Reshaping a minibinder for the molybdopterin synthase sulfur carrier subunit

The target is the molybdopterin synthase sulfur carrier subunit from Gammaproteobacteria: MMLQIHYFASVREAVGRDREQIELPGDVATVADLVRHLRTVDAGFERMIGEQEQVLVAVNQAVAGDEGAVADGDEVAFFPPMSGG

The starting design is a minibinder of 94 residues: SNISEKERRRLKKKINKLLVKLIIQVAKLVKDPESGMTIDEADRYIKIIDKVWEIVSKKDVDKKEAKELLKEFPTDSPEIKKIVKEAKKLIDEL

Co-folded model of the target and the binder:
């Protein structure tokens, strides 16, 4: 029923916390859905995405792209995208 | 180094993937109660990784600076040690 979320580095700074548990919203099935949800409910997360346009995501300790599945009981971690380039 | 621009781009992509793996391993340690890794320590390592990538992604790569930053990672994690060793090797080939 719960999703565990960890926030690292500049993402942690943007949202003002290092972890939380949320009830998985019914309209969230993928990483893209989760990111959209967080942008809607968290002003710091929205501002950070607006500035960086991307975030690095891991689901259950494996890198996940936009279409990666997110399910009840999963652990999701958010990291800043690597700057480079 | 005398590598082609194509090979150079290929090496940088490999280094990027290794650095992403390193981020994941650092985050994994935060979750491991026996590791002793704190969230603040993990954030510091993630910032170091980002700086390494910034150095590597430049046209003129300061290999010495990049490798010195990689020395800061803990050596008591076999997974981290392996990733750091391979990243240093690929950086030298640039």
């Amino acid at each position: 029923m719960m999703l565990q979320i960890h926030y690292f580095a500049s993402v942690r700074e943007a949202v003002g916390r290092d972890r939380e548990q949320i009830e998985l919203p019914g309209d969230v099935a993928t990483v893209a859905d989760l990111v959209r949800h967080l942008r809607t409910v968290d002003a710091g997360f929205e501002r950070m995405i607006g500035e960086q346009e991307q975030v690095l995501v891991a689901v259950n300790q494996a890198v996940a792209g936009d279409e990666g599945a997110v399910a009840d009981g999963d652990e999701v971690a958010f990291f800043p995208p690597m700057s480079g380039g | 180094s005398n590598i082609s621009e194509k090979e150079r781009r290929r090496l940088k992509k490999k280094i990027n993937k290794l650095l992403v793996k390193l981020i994941i391993q650092v985050a994994k340690l935060v979750k491991d109660p026996e590791s002793g890794m704190t969230i603040d320590e993990a954030d510091r390592y993630i910032k170091i990784i980002d700086k390494v990538w910034e150095i590597v992604s430049k046209k003129d790569v300061d290999k010495k600076e990049a490798k010195e930053l990689l020395k800061e990672f803990p050596t008591d994690s076999p997974e981290i040690k392996k990733i750091v060793k391979e990243a240093k090797k690929l950086i030298d080939e640039l």

The site centers on a hydrophobic patch on the target's strands, formed by F8, L56, A58, A77 and F79 and bordered by H6, Q61 and E75. Nearby, the target's A9 leads into a helix carrying S10, R12 and E13, and its chain ends in a tail running from P80 through M82 to G85.

The binder covers this site with two helices. Its first lays V20, I23, I24 and A27 across the strands. Its second sets I46 on the aromatic rings, D43 beside the target's helix, and D50, W53 and S57 along the tail.

All structures and outcomes here come from computer prediction, with nothing measured in a lab. Each variant makes a few swaps in the reference, meaning the best binder design so far.

The predicted verdict on K31->R + D50->G + S57->A is reduced binding. Arginine keeps the lysine's contact with target H6 and its salt bridge to E75. The other swaps let go of the target's tail: glycine loses the hydrogen bonds to S83, and alanine the one to G85. That looser hold is a plausible cause.

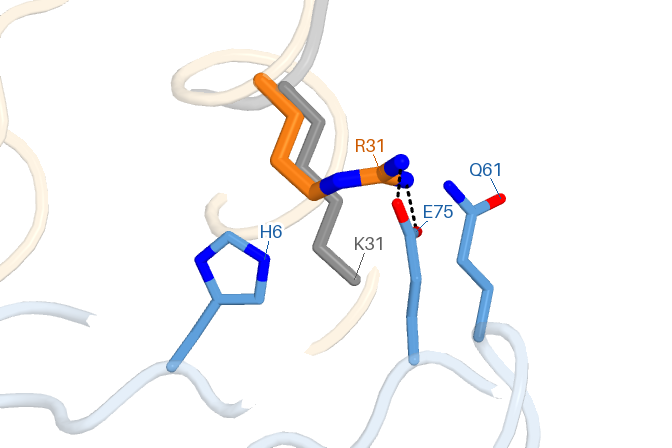
K31->R near target H6, Q61 and E75, with the old side chain in gray, the new one in orange and target residues in blue. In every panel, a dashed line is a polar contact in that particular model; the text goes by what most predictions agree on, which may be fewer bonds.

I46->M + D50->A appears highly detrimental to predicted binding. Methionine still rests on target F8 and F79, though its flexible chain may fit them less snugly than isoleucine. Alanine gives up the hydrogen bonds to target S83, and new contacts with neighboring M82 do not seem to compensate.

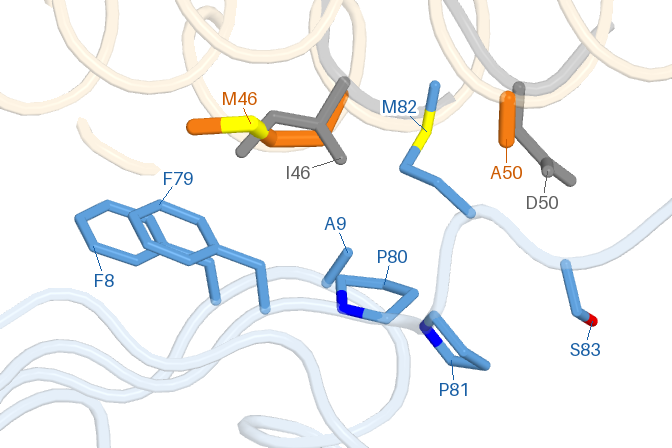
I46->M + D50->A, with target F8, F79, M82 and S83.

Versus the reference, I24->T + D43->E is predicted to be much the weaker binder. Originally, binder I24 meets target A58, Q61 and V63, while D43 hydrogen bonds to the target's A9 backbone and pairs with its R12. The variant cannot be placed reliably, so its contacts are unknown. Threonine offers less hydrophobic surface, and glutamate may be too long for that backbone bond.

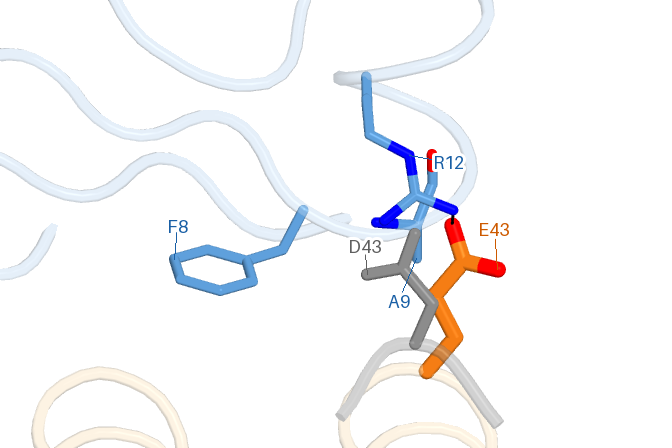
D43->E beside target F8, A9 and R12.

Built from the same reference, K28->P + D43->P + D50->N is modelled as a far weaker binder. The replaced residues contact target Q61, A9, R12 and S83, and no trustworthy arrangement emerges for the variant. Proline lacks the backbone hydrogen that helices rely on, so putting one in each binding helix may distort both.

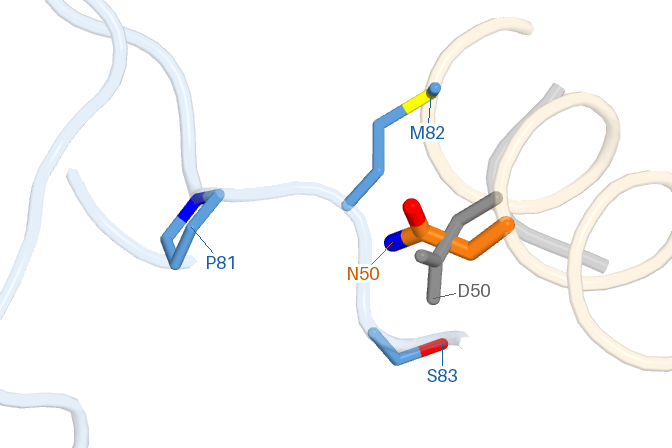
D50->N near target P81, M82 and S83, with the variant overlaid on the reference's pose.

For K31->I + S57->E, the computed verdict is reduced binding. Isoleucine touches target H6 and E75 but cannot form the lysine's salt bridge. Glutamate loses the serine's hold on target G84 and G85. Polar contacts thus disappear at both ends of the interface, and either loss could matter.

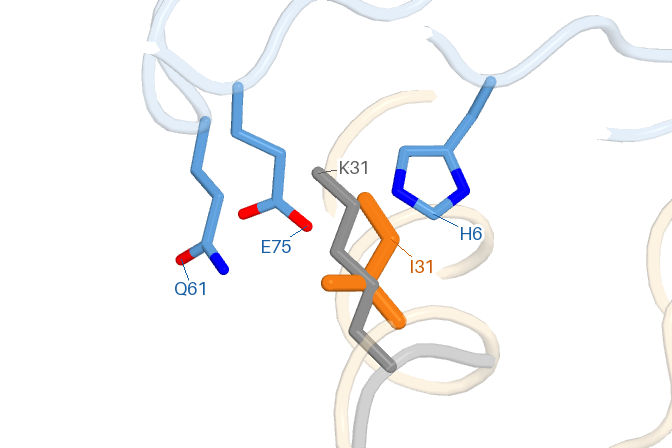
K31->I among target H6, Q61 and E75.

V20->K + I39->F + K47->D looks very harmful to predicted binding. Lysine brings a charge against the target's hydrophobic L56 and M82, and phenylalanine keeps contact with target F8 and D18 but leaves R12. At binder position 47, aspartate replaces a salt bridge to target E13 with a glancing touch on A9. Binder D50 also loses its bonds to the tail. Misplaced charge is a reasonable suspect.

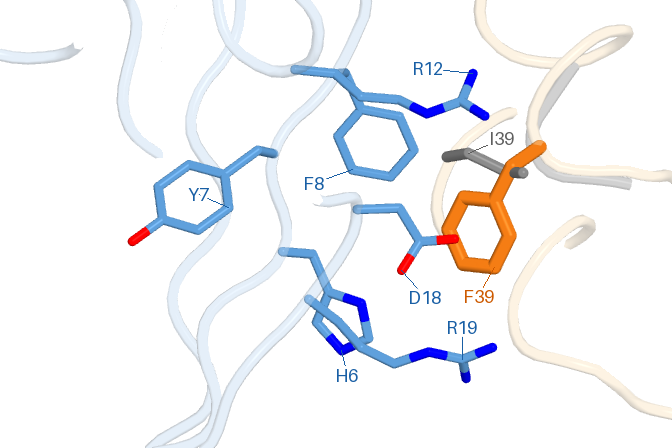
I39->F, with target F8, R12 and D18 among its neighbors.

Against the reference, I46->W + D50->S is expected to bind far more weakly. The prediction settles on no dependable complex. Tryptophan may be too bulky for the space isoleucine fills over target F8 and F79, and serine may fall short of target S83, which aspartate reaches.

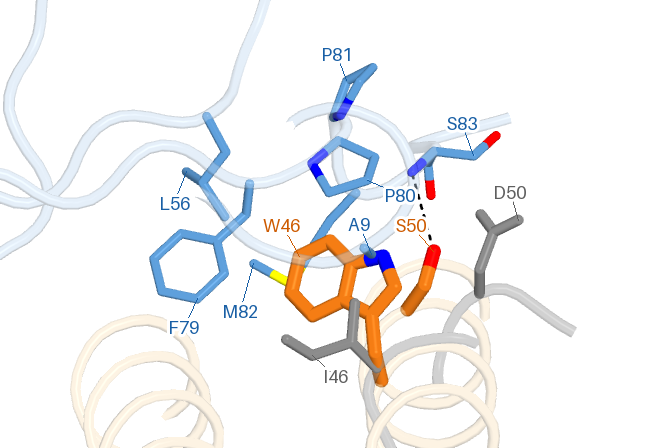
I46->W + D50->S, with target F79 and the tail from P80 to S83.

D50->E + W53->H, also built on the starting design, is predicted to be the stronger binder. Longer by one carbon, glutamate leaves target S83 to hydrogen bond with the side chain and backbone of S10 and lie against P80. Histidine keeps the tryptophan's contact with target M82 and takes over bonding to the S83 backbone.

Elsewhere, binder N16 gains hydrogen bonds to the tail's backbone and binder K12 reaches target G85, although binder A27 eases away from the aromatic patch. The swaps may divide the work, one holding the target's helix and the other its tail, but neither is tested alone. Both carry forward into the new reference.

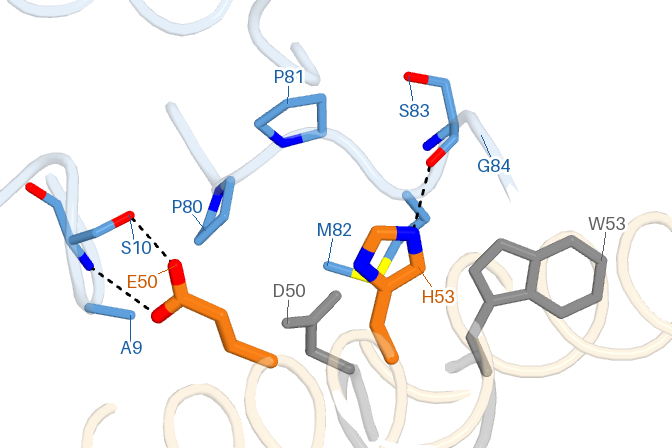
D50->E + W53->H, with target S10, P80, M82 and S83.

The predicted verdict on I23->L + E50->F is sharply reduced binding. Leucine stays on target F79 and M82 but loses L56. Phenylalanine lies along target P80, P81 and M82, with no way to hydrogen bond to S10, and binder N16 slips off M82. The added hydrophobic contact seems a poor trade for the polar bonds.

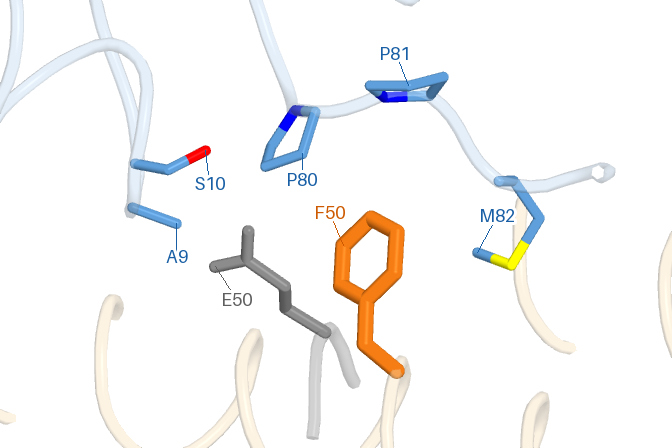
E50->F near target S10, P80, P81 and M82.

K28->L + I49->M appears strongly detrimental to modelled binding. Leucine touches target Q61 as lysine does, while methionine only grazes target M82, where isoleucine sits firmly. Binder N16 also loses M82, and binder I23 loses target L56. Disturbed seating of the tail may contribute, though the contacts do not clearly explain so large a drop.

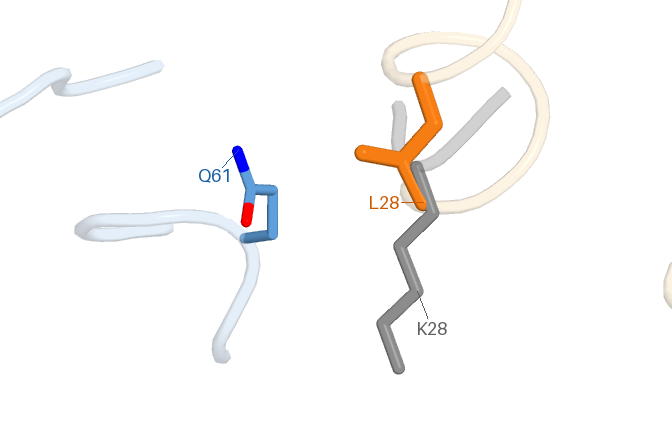
K28->L next to target Q61.

Versus the reference, A27->L + V30->M + S57->K is predicted to be the stronger binder. Each old residue makes little or no contact. Leucine now reaches from the first helix to target F8, Q61, A77 and F79, methionine adds cover on F8, and lysine extends to target G85. Binder I39 also settles against target F8 and D18. Filling spare room over the hydrophobic patch probably helps, though the credit cannot be divided. This variant becomes the reference.

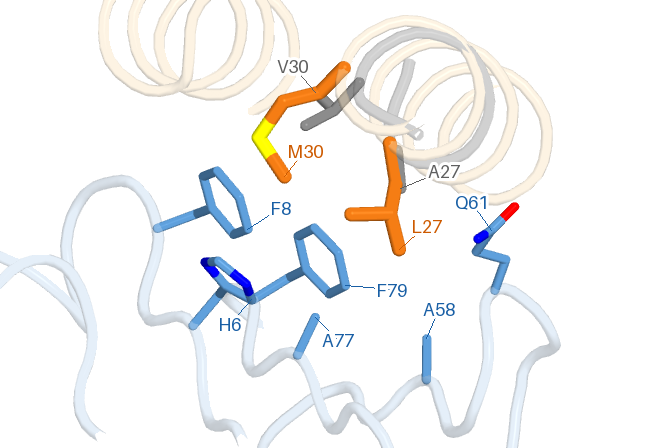
A27->L + V30->M, with target F8, Q61, A77 and F79.

Made from that new reference, K28->N + M30->V + E50->S is computed to be the weaker binder. Each shorter side chain withdraws from the target: asparagine only brushes Q61, valine leaves F8, and serine loses the hydrogen bonds to S10. Binder L27 also loses target Q61 and A77. Reach seems to matter in at least one of these places.

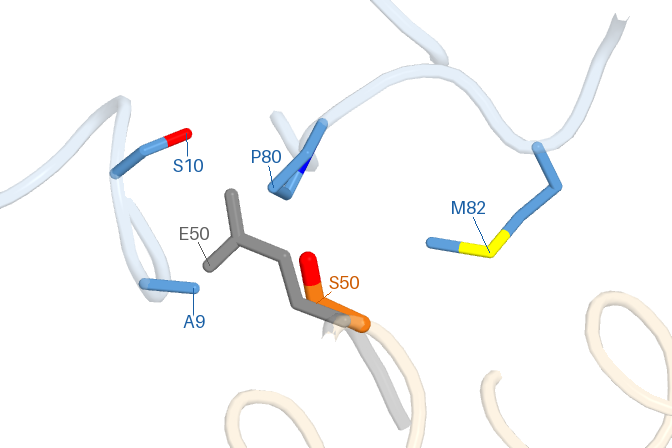
E50->S near target S10, P80 and M82.

For N16->D + E50->R, the modelled verdict is reduced binding. Binder N16 hydrogen bonds to the backbone of target M82 and G84, whereas aspartate, whose side chain has no hydrogen to donate, hardly meets M82. Arginine keeps contact with target P80 but not the bonds to S10. Either missing anchor could account for the decline.

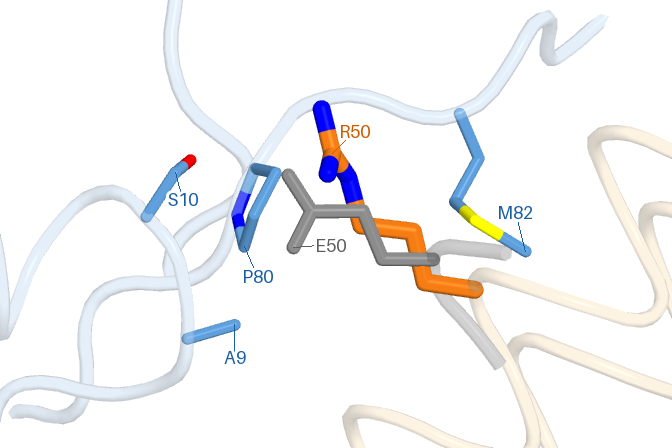
E50->R alongside target A9, S10 and P80.

V20->G + K47->H looks severely damaging to predicted binding. Histidine rests on target A9 just as lysine does, but glycine removes the side chain that sits against target L56 and M82. Since glycine also tends to destabilize helices, it is the likelier culprit.

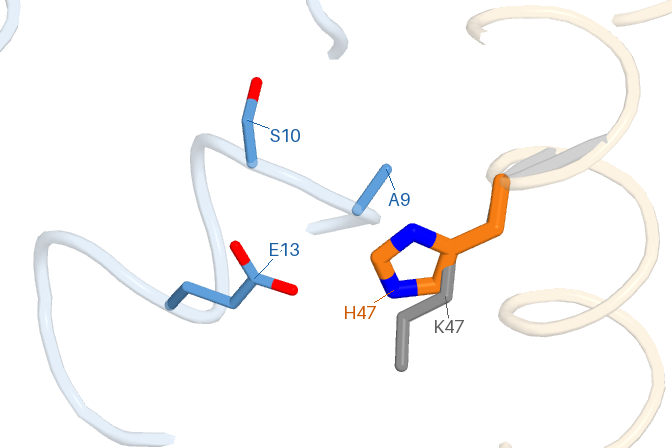
K47->H beside target A9, S10 and E13.

Compared with the reference, D43->F + H53->F is expected to be a much weaker binder. No reliable binding position is found. Phenylalanine cannot reproduce the aspartate's bonds to target A9 and R12 or the histidine's bond to target S83, which suggests that bulk cannot stand in for polar groups at one or both positions.

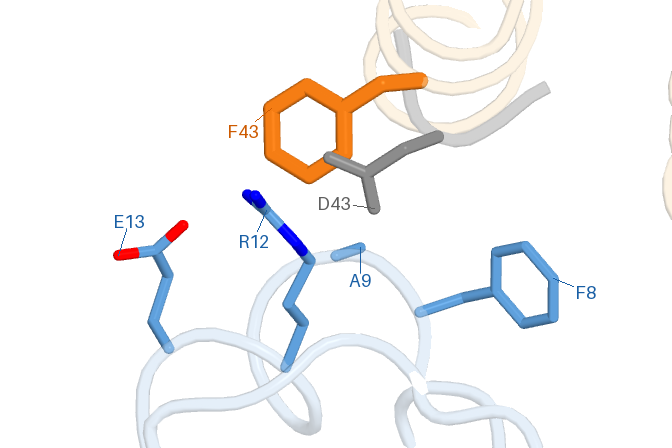
D43->F among target F8, A9, R12 and E13.

Built from the reference, D43->N + K47->R is predicted to bind neither more strongly nor more weakly. Asparagine gives up the salt bridge to target R12 but preserves the hydrogen bond to the A9 backbone. Arginine stays on A9 and adds a salt bridge to target E13. One bridge may offset the other, or the backbone bond may be what counts. Neither swap is kept.

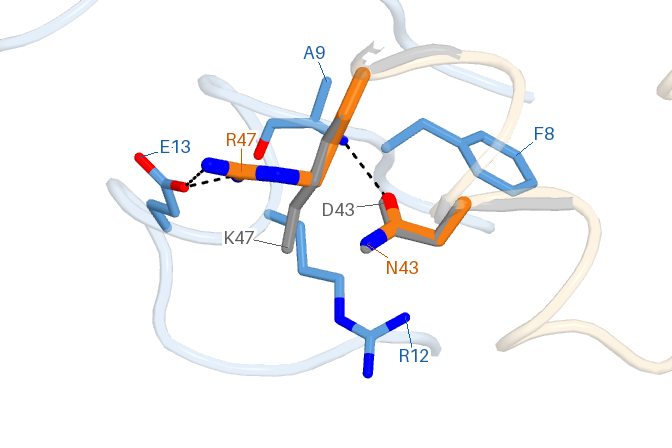
D43->N + K47->R, with target F8, A9, R12 and E13.

The computed verdict on I46->Q + E50->D + K57->R is greatly reduced binding. The complex is too uncertain to read, including whether arginine still meets target G85. Glutamine puts a polar group where isoleucine covers target F8 and F79, and aspartate may be too short to reach target S10.

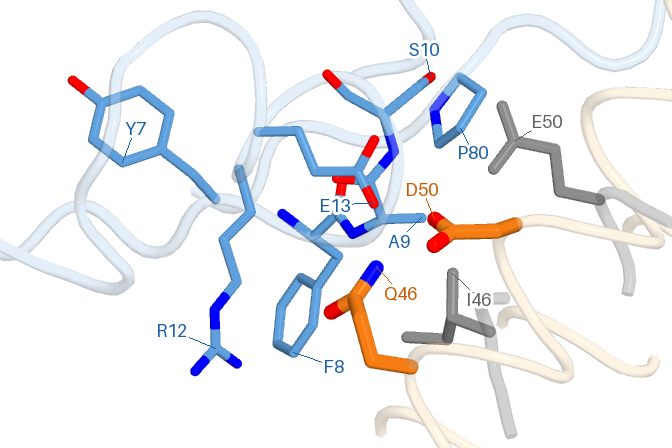
I46->Q + E50->D near target F8, S10 and P80, with the variant superimposed on the reference's pose.

K31->Q + I46->L appears detrimental to predicted binding. Glutamine turns the salt bridge with target E75 into a hydrogen bond and loses the lysine's bond to target H6. Leucine still meets target F8 and F79. The lost charge is the visible difference, though leucine's different branching may also cost something.

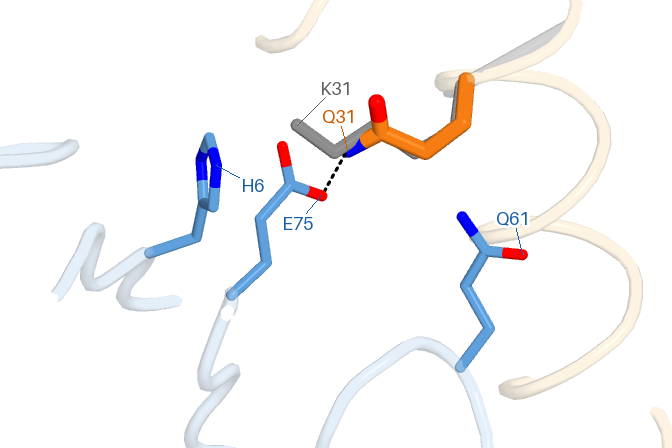
K31->Q beside target H6, Q61 and E75.

Versus the reference, I23->M + I39->Y + D43->N is predicted to be about as good a binder. Methionine keeps the isoleucine's contacts with target F79 and M82. Tyrosine stays on target F8 and D18, leaves H6 and gains a hydrogen bond to the Y7 backbone. Asparagine again holds the target's A9 backbone, while binder positions 40 and 43 both lose their salt bridges to target R12. Those bridges seem replaceable, but the reference stays as it is.

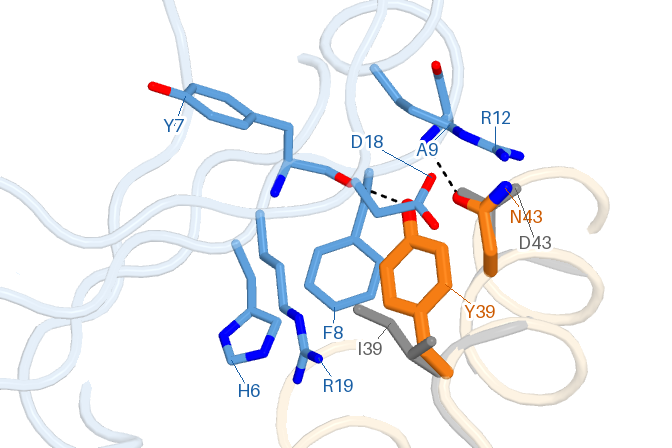
I39->Y + D43->N, with target Y7, F8, A9, R12 and D18.

The best design overall carries A27->L + V30->M + D50->E + W53->H + S57->K. Its interface is modelled with confidence, and it is predicted to bind far better than the starting design.

Its sequence is: SNISEKERRRLKKKINKLLVKLIIQVLKLMKDPESGMTIDEADRYIKIIEKVHEIVKKKDVDKKEAKELLKEFPTDSPEIKKIVKEAKKLIDEL

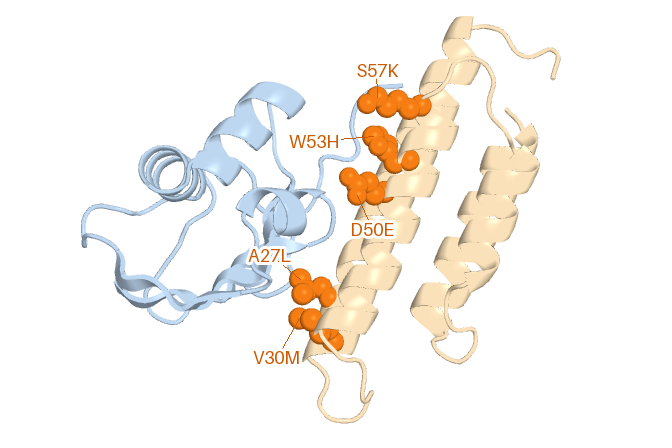
The final complex, with the target in pale blue, the binder in pale orange and side chains that differ from the start as orange spheres.

Against this target, the predictions favor a well-filled hydrophobic center surrounded by precisely placed polar groups, although every lesson rests on swaps made in combination. Binder V20, I23, L27, M30 and I46 carry the center, covering target F8, L56, F79 and M82. Larger nonpolar side chains suit positions 27 and 30, while every variant that replaces I46 fares worse. Methionine at 23 and tyrosine at 39 are tolerated in the combination tried.

Around the center, binder position 43 favors a short aspartate or asparagine that bonds to the target's A9 backbone. Position 50 favors glutamate reaching target S10, paired with histidine at 53 on the S83 backbone. Binder N16 and K57 help hold the tail, and binder K31 supplies a positive charge for target E75. The predictions argue against proline or glycine in the binding helices, charged or polar groups in the hydrophobic center, and trading the hydrogen bonds at 43, 50 and 53 for greasy bulk.